# Substitutions in a minibinder against phosphatidylglycerophosphatase A

Target, bacterial phosphatidylglycerophosphatase A: MINWTCDHMAGSGHSLGKPSITGIENDYAVGTVRRWLTRVLGTGLGTGYLKHAQGTAASALFVLLWVLFVPKNRGAEWTVALSLNAASVPLGAWGEKMWGEDPGRITVDEFAGQAIALAGLPSRKWPWLLLAFLLFRLFDVFKFPFTKRHIEPIPNGWGVTLDDTLAGVLAWIVLSLFRLSFRN

Starting design, a 72-residue minibinder: PSEMMLEMMLPITDMYVLMDVHFIKFYREEIEEAKKNGDKKRLEEAERNLEISEKNLETHLKISKALKAALA

Predicted structure:
Amino acid sequence: MINWTCDHMAGSGHSLGKPSITGIENDYAVGTVRRWLTRVLGTGLGTGYLKHAQGTAASALFVLLWVLFVPKNRGAEWTVALSLNAASVPLGAWGEKMWGEDPGRITVDEFAGQAIALAGLPSRKWPWLLLAFLLFRLFDVFKFPFTKRHIEPIPNGWGVTLDDTLAGVLAWIVLSLFRLSFRN
Amino acid sequence: PSEMMLEMMLPITDMYVLMDVHFIKFYREEIEEAKKNGDKKRLEEAERNLEISEKNLETHLKISKALKAALA
């Protein structure tokens, strides 16, 4: 055992298990495993640290990762999409404890929402990937007043996750309507 | 329809216009590749999908114009 628990993290403002207070970050607000999962996966493999357009960068990176690593079958695609959405809630909650309300560096919710838009695409030919990416970005950037007022404030990772999940679902629905013209 | 619905439909419709252009470009390239390879089934499918994409572009442009006029 290292002696940092005996130290109380005194003088640094970092205390084990204590959540972030307004303007004061505490990376030690969660345990070691949760901290590193949040630092790596929660930040969208680091895209959350970008100064600008971190959500767009996270979505674009995820489209690439999807093509490279997710098998082309419906079961695998929906397993990945649903697992990311489920994981986004606790990762968001841990990020809120570490970095405060609605931390900008959490971008795993962008992964989760983009995955829903990608799941079940008729093909992975580039216009389909571009359409899924652009529709998700449209709905994620163009927040409805209802979601901003009533969903986004929900704490413990639910607000940030549900916003992106909804954007992903809407993108999926609109994309599905578009593909109907090709089912002739 | 409400003013809010019309305001939401315009960017979706304009996204469809953009994507129609990209699908037209894609299927034109598919036709050329199918001709080079002698793939008759691929050629027929690409020609059909190109026609669909061109019709979609015309339709979505008309809808976009109508939405812009309604919101003016």

The site was a largely helical, hydrophobic surface formed by two stretches of the target, Lys125 to Pro145 and Val174 to Asn184. The binder's first helix lay along it, from target Phe142 and Phe144, across a patch of leucines, to Trp126 and Pro127. Its second helix met target Phe178, Ser181 and Phe182.

All structures and binding effects described here were computed, not measured. Each trial was compared with the working design, meaning the best design up to that point.

## Trial 1: M8E + I12V + Y16F + I52W

Binder Met8 touched target Phe142 and Phe144, Ile12 touched Phe139 and Val174, and Ile52 touched Ser181 and Phe182. Binder Tyr16 lay against Val174 and Phe178 and hydrogen-bonded to the Val174 backbone. The calculation strongly disfavored the combination. It yielded no reliable binding geometry, and although a charge beside two phenylalanines may have been costly, no single substitution could be blamed.

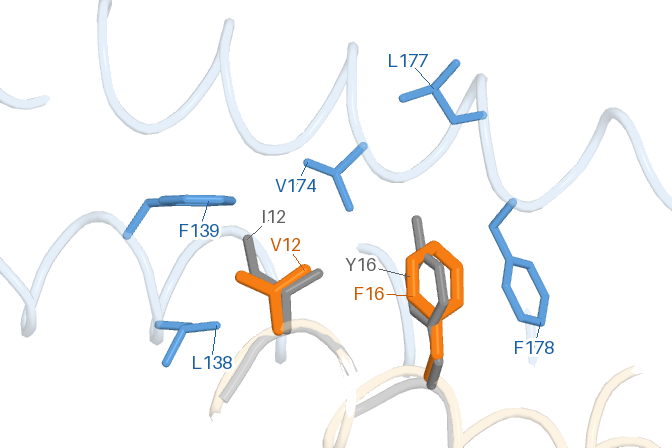
Y16F and I12V, overlaid on the earlier pose near target Phe139, Val174 and Phe178, with old side chains gray, new ones orange and target residues blue. These views use one predicted model apiece and draw its polar contacts as dashes; the text goes by what most predictions agree on, which may be fewer bonds.

## Trial 2: F23L

Phe23, on the binder's first helix, sat among target Pro127, Trp128, Phe178 and Phe182. The leucine variant was expected to be a much weaker binder and could not be placed with confidence. The smaller side chain probably failed to bridge the two stretches of the target as the ring had.

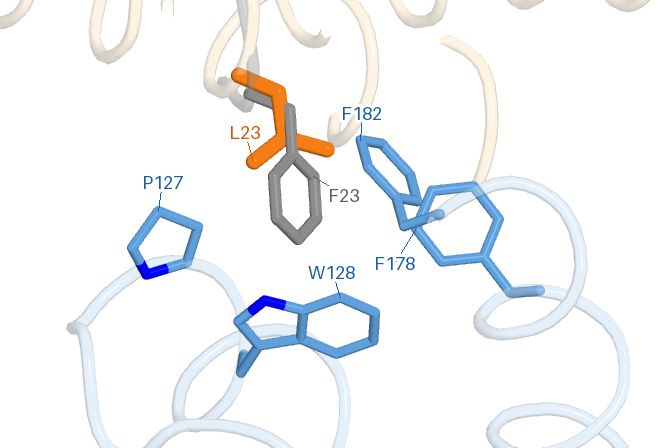
F23L beside target Pro127, Trp128, Phe178 and Phe182.

## Trial 3: M15S

Binder Met15 rested on target Leu134, Leu135 and Leu138. With serine, computed binding went down sharply, and no dependable pose emerged. A short, polar side chain likely left these leucines uncovered.

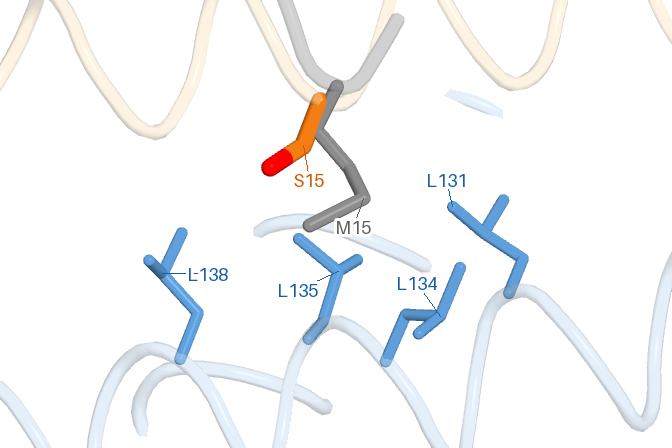
M15S facing target Leu134, Leu135 and Leu138.

## Trial 4: P11I + M19Y + F23V + R48N

Binder Pro11 touched target Leu138, and Met19 touched Pro127, Leu130 and Leu131. Phe23 occupied its largely aromatic pocket, while Arg48 only grazed target Asn184. The set was computed to be highly unfavorable, leaving the binding geometry uncertain. Given trial 2, losing the Phe23 ring was a plausible contributor.

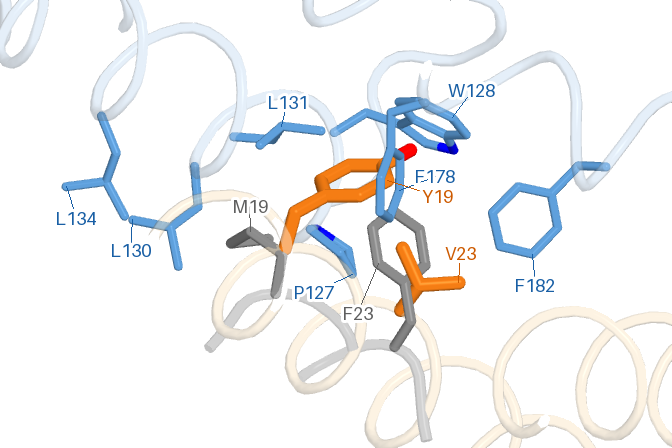
M19Y and F23V, overlaid on the earlier pose near target Pro127, Leu131 and Phe178.

## Trial 5: P11D + H22P + R42A + K55R

Binder Pro11 met target Leu138, and His22 met Trp126 and Leu130. Arg42 and Lys55, on the second helix, had no lasting target contacts. The calculation favored this combination, and it became the working design.

Asp11 lacked a steady contact, Pro22 kept Trp126, and Arg55 hydrogen-bonded to target Asn184. Binder Met19 and Asp20 gained Phe178 and Phe23 gained Leu131, while Met8, Ile12 and Met15 lost Phe144, Phe139 and Leu134, respectively. The new bond or the redistributed packing may have helped, but the substitutions' effects could not be separated.

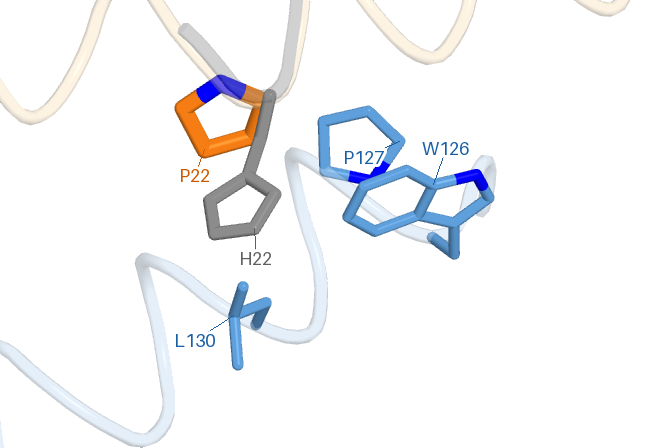
H22P beside target Trp126, Pro127 and Leu130.

## Trial 6: Y16F

Binder Tyr16 now leaned on target Phe178 without its original hydrogen bond. Removing the hydroxyl was expected to enhance affinity, and Y16F was carried forward.

The pose shifted, settling Phe16 among target Leu131, Leu135, Val174 and Phe178. Binder Met8, Ile12 and Met15 picked up Phe142, Phe139 and Leu134, respectively, while Met19 and Asp20 lost Phe178 and Phe23 lost Phe182. Burying an unpaired hydroxyl is costly, so a plain ring probably suited this hollow better. The same substitution had been part of trial 1, showing that a disfavored group can contain a useful change.

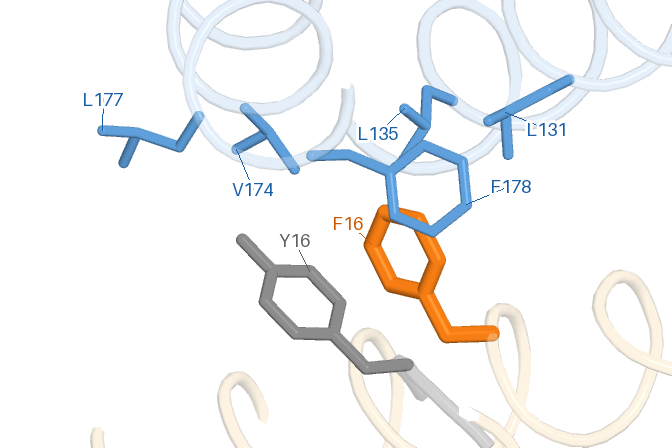
Y16F among target Leu131, Leu135, Val174 and Phe178.

## Trial 7: M15I + Y27D + R48M + N49V

Binder Met15 covered the leucine patch, Tyr27 and Asn49 both touched target Phe182, and Arg48 had no stable partner on the target. Computed binding went down steeply, with no trustworthy pose. Branching near the backbone at position 15, or a charge near Phe182, could have disturbed packing, but neither was tested alone.

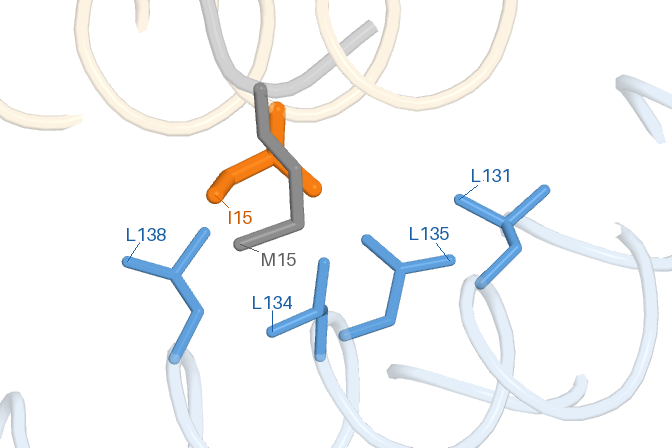
M15I, overlaid on the earlier pose near target Leu134, Leu135 and Leu138.

## Trial 8: I52Q

Ile52, on the binder's second helix, lay against target Ser181 and Phe182. Glutamine was disfavored by the calculation. It kept the same neighbors, so contacts alone did not explain the result, though a polar amide may be a poorer partner for the Phe182 ring.

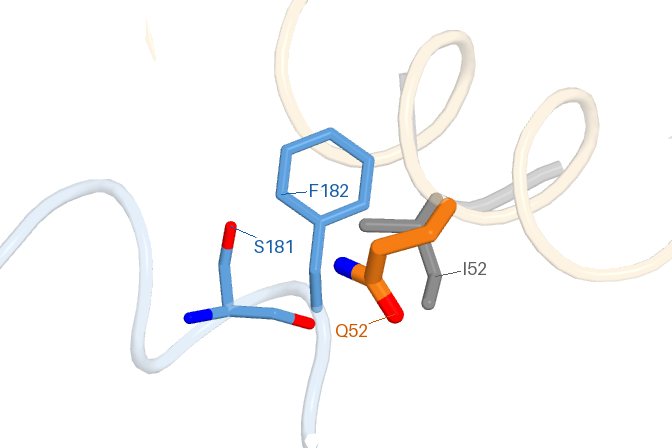
I52Q beside target Ser181 and Phe182.

## Trial 9: F26Y

Binder Phe26 touched target Lys125, Trp126 and Pro127 at one end of the site. Tyrosine was expected to reduce affinity. It preserved those contacts and added a hydrogen bond to Lys125, but binder Phe16 lost Leu135. The new bond, competing with water, may have been worth less than the lost packing.

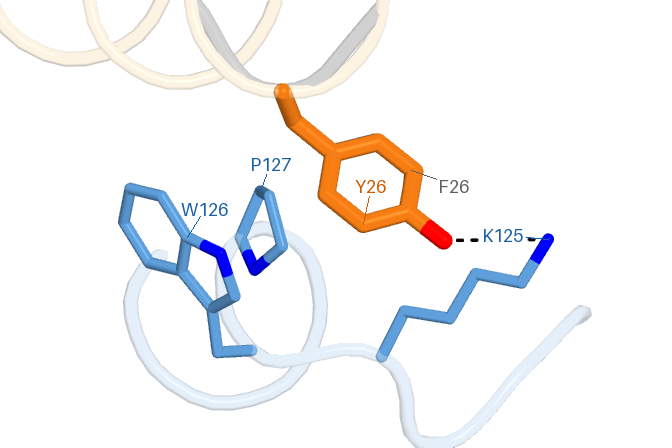
F26Y beside target Lys125, Trp126 and Pro127.

## Trial 10: N56M

Asn56, on the binder's second helix, hydrogen-bonded to target Ser181. Methionine was computed to be very unfavorable, and the complex could not be modelled reliably. The amide's bond, which methionine cannot reproduce, probably helped to position this helix.

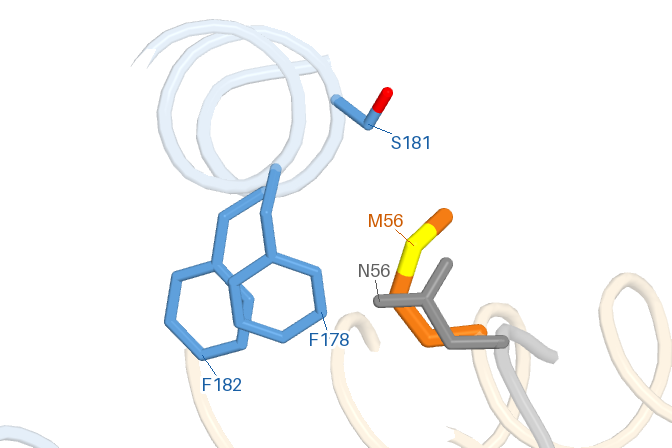
N56M near target Phe178, Ser181 and Phe182.

## Trial 11: M8I

Met8, early in the binder's first helix, contacted target Phe142 and Phe144. The isoleucine variant was expected to be a weaker binder. Only the Phe144 contact survived, suggesting that the shorter, branched side chain could not span both rings.

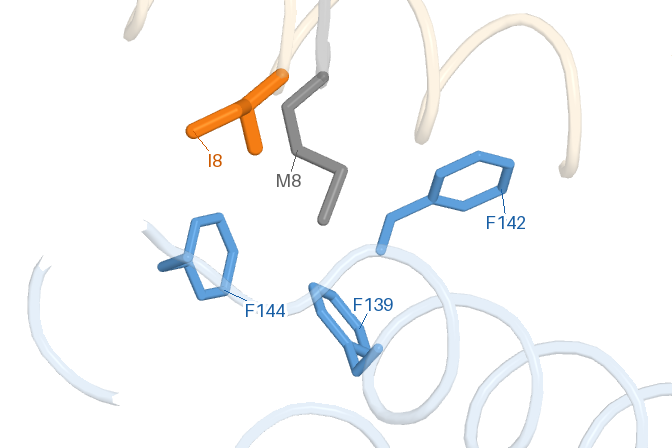
M8I near target Phe142 and Phe144.

## Trial 12: F26L

Binder Phe26 still rested on target Lys125, Trp126 and Pro127. With leucine, computed binding went up, and F26L joined the working design. Leu26 kept Lys125 and Pro127 but gave up Trp126, while binder Pro22 gained Pro127. Less bulk may have let the helix seat better, consistent with the result for the larger tyrosine.

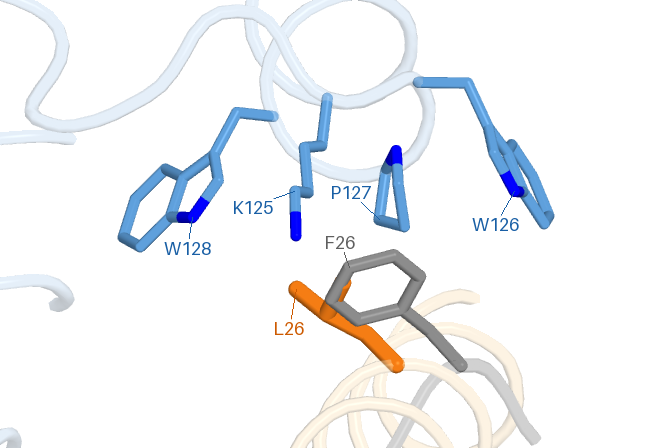
F26L beside target Lys125, Trp126 and Pro127.

## Trial 13: I12N

Binder Ile12 nestled against target Leu138 and Phe139. The calculation disfavored asparagine. Asn12 retained Leu138 but lost Phe139, and its amide was probably a poor match for this nonpolar surface.

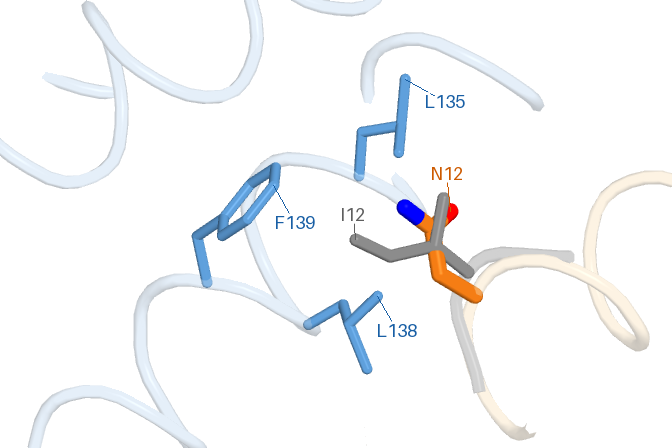
I12N facing target Leu138 and Phe139.

## Trial 14: M8F + P22L + F23M + L26F

Binder Met8 touched target Phe142 and Phe144, Pro22 touched Trp126 and Pro127, and Leu26 touched Lys125 and Pro127. Phe23 contacted target Pro127, Trp128, Leu131 and Phe178. Together, the substitutions were expected to reduce affinity greatly.

The binder moved, leaving Phe8 without a steady contact and Leu22 on target Leu131. Met23 exchanged Leu131 for Phe182, and Phe26 regained Trp126. Binder Met19 gained Leu135, Val174 and Phe178, but Met4 lost Phe142 and Pro145, and Met15 lost Leu134. The start of the first helix seemed to have loosened, though the responsible change was unclear.

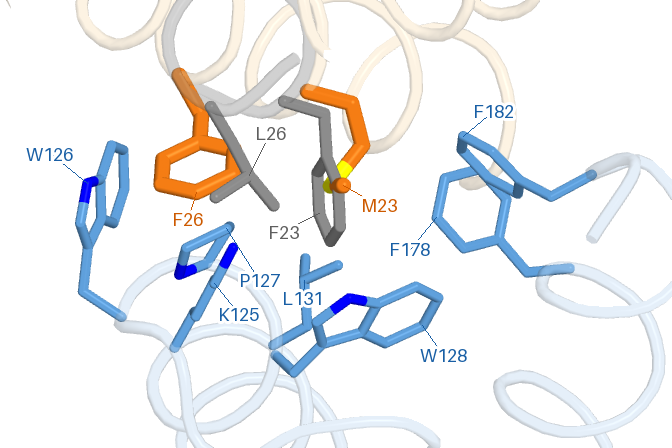
F23M and L26F near target Trp126, Pro127, Trp128 and Phe178.

## Trial 15: M15L

Binder Met15 lay across target Leu134, Leu135 and Leu138. Leucine left computed binding essentially unchanged, so methionine stayed. Leu15 kept Leu134 and Leu135 but not Leu138, while binder Ile12 gained Val174 and Phe16 lost Leu135. A similarly sized hydrophobic residue apparently served about as well.

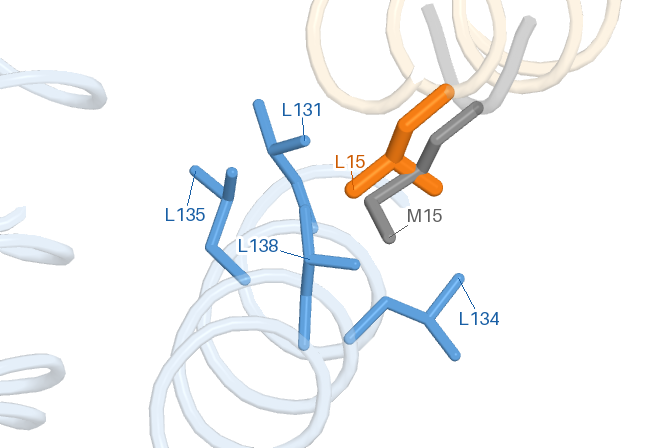
M15L facing target Leu134, Leu135 and Leu138.

## Trial 16: M8H

Binder Met8 reached both Phe142 and Phe144 in a target loop. Histidine was computed to be favorable and entered the working design. His8 kept both contacts, binder Asp11 gained Leu138 and Phe142, and Ile12 gained Phe142, which Met4 lost. The compact, flat ring may have fitted the phenylalanines while letting nearby residues approach.

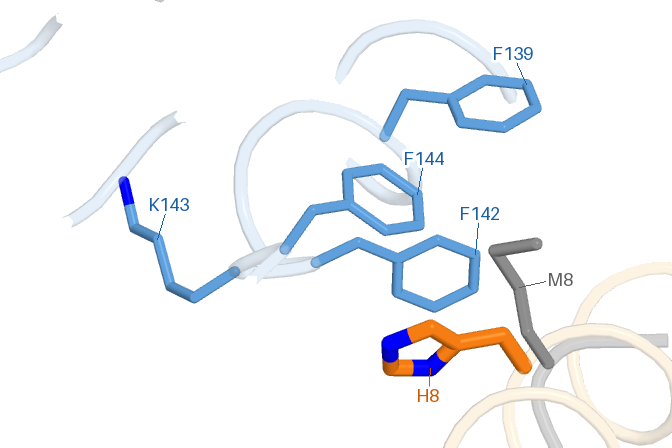
M8H near target Phe142 and Phe144.

## Trial 17: E33K

Glu33, late in the binder's first helix, made no persistent target contact. Reversing its charge was computed to be roughly neutral, and the change was not kept. Lys33 did not engage the target either, which probably explained the indifference.

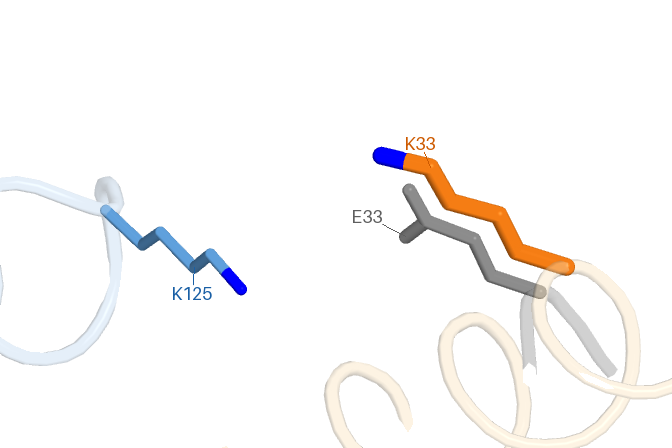
E33K shown with target Lys125.

## Trial 18: M15Q + D20L + E30Q + E45W

Binder Met15 sat on the leucine patch, and Asp20 just brushed target Phe178. Glu30 formed a salt bridge with target Lys125, and Glu45 a hydrogen bond with Asn184. This variant was expected to be a far weaker binder, and its placement was unresolved. Added polarity at position 15 and removal of the two glutamates could each have contributed.

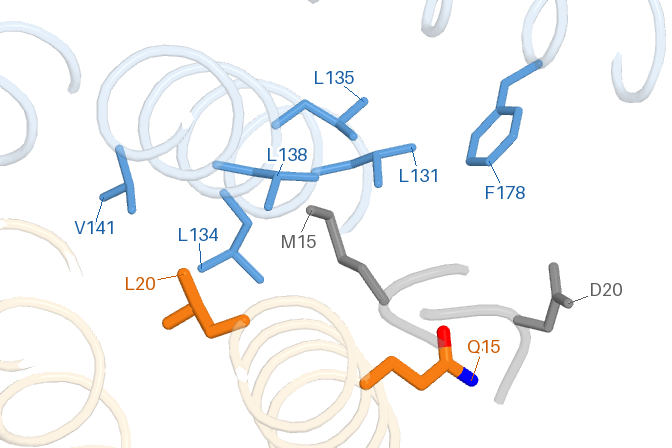
M15Q and D20L near target Leu134, Leu135, Leu138 and Phe178.

## The final design

The best design overall carried M8H + P11D + Y16F + H22P + F26L + R42A + K55R. It was expected to be a much stronger binder than the starting design, and its interface was predicted with confidence.

Final sequence: PSEMMLEHMLDITDMFVLMDVPFIKLYREEIEEAKKNGDKKALEEAERNLEISERNLETHLKISKALKAALA

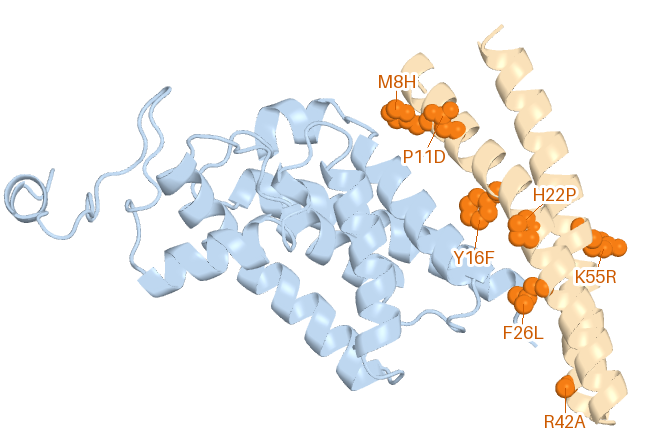
The whole final complex, with the target pale blue, the binder pale orange and side chains that differ from the start as orange spheres.

## What the predictions favored against this target

The predictions favored a hydrophobic stripe along the binder's first helix. Ile12 covered target Leu138 and Phe139, methionine or leucine at position 15 covered the central leucines, and Phe16 and Phe23 bridged the two stretches of the site. Met19 also lay in this stripe but was never varied alone. Toward the ends, shape appeared to matter: histidine was preferred to methionine and isoleucine at position 8, and leucine to either aromatic residue at position 26.

On the binder's second helix, the calculation favored nonpolar Ile52 against target Phe182 and hydrogen-bonding Asn56 at Ser181. Polar contacts lined the rim, from binder Glu30 to Lys125 and from Glu45 and Arg48 to Asn184, although their individual value was untested. Likewise, binder Asp11, Pro22, Ala42 and Arg55 were supported only as a group.

The changes to avoid, by these predictions, were small polar residues at binder positions 12 and 15, a hydroxyl on the ring at 16 or 26, loss of the ring at 23, glutamine at 52 and methionine at 56.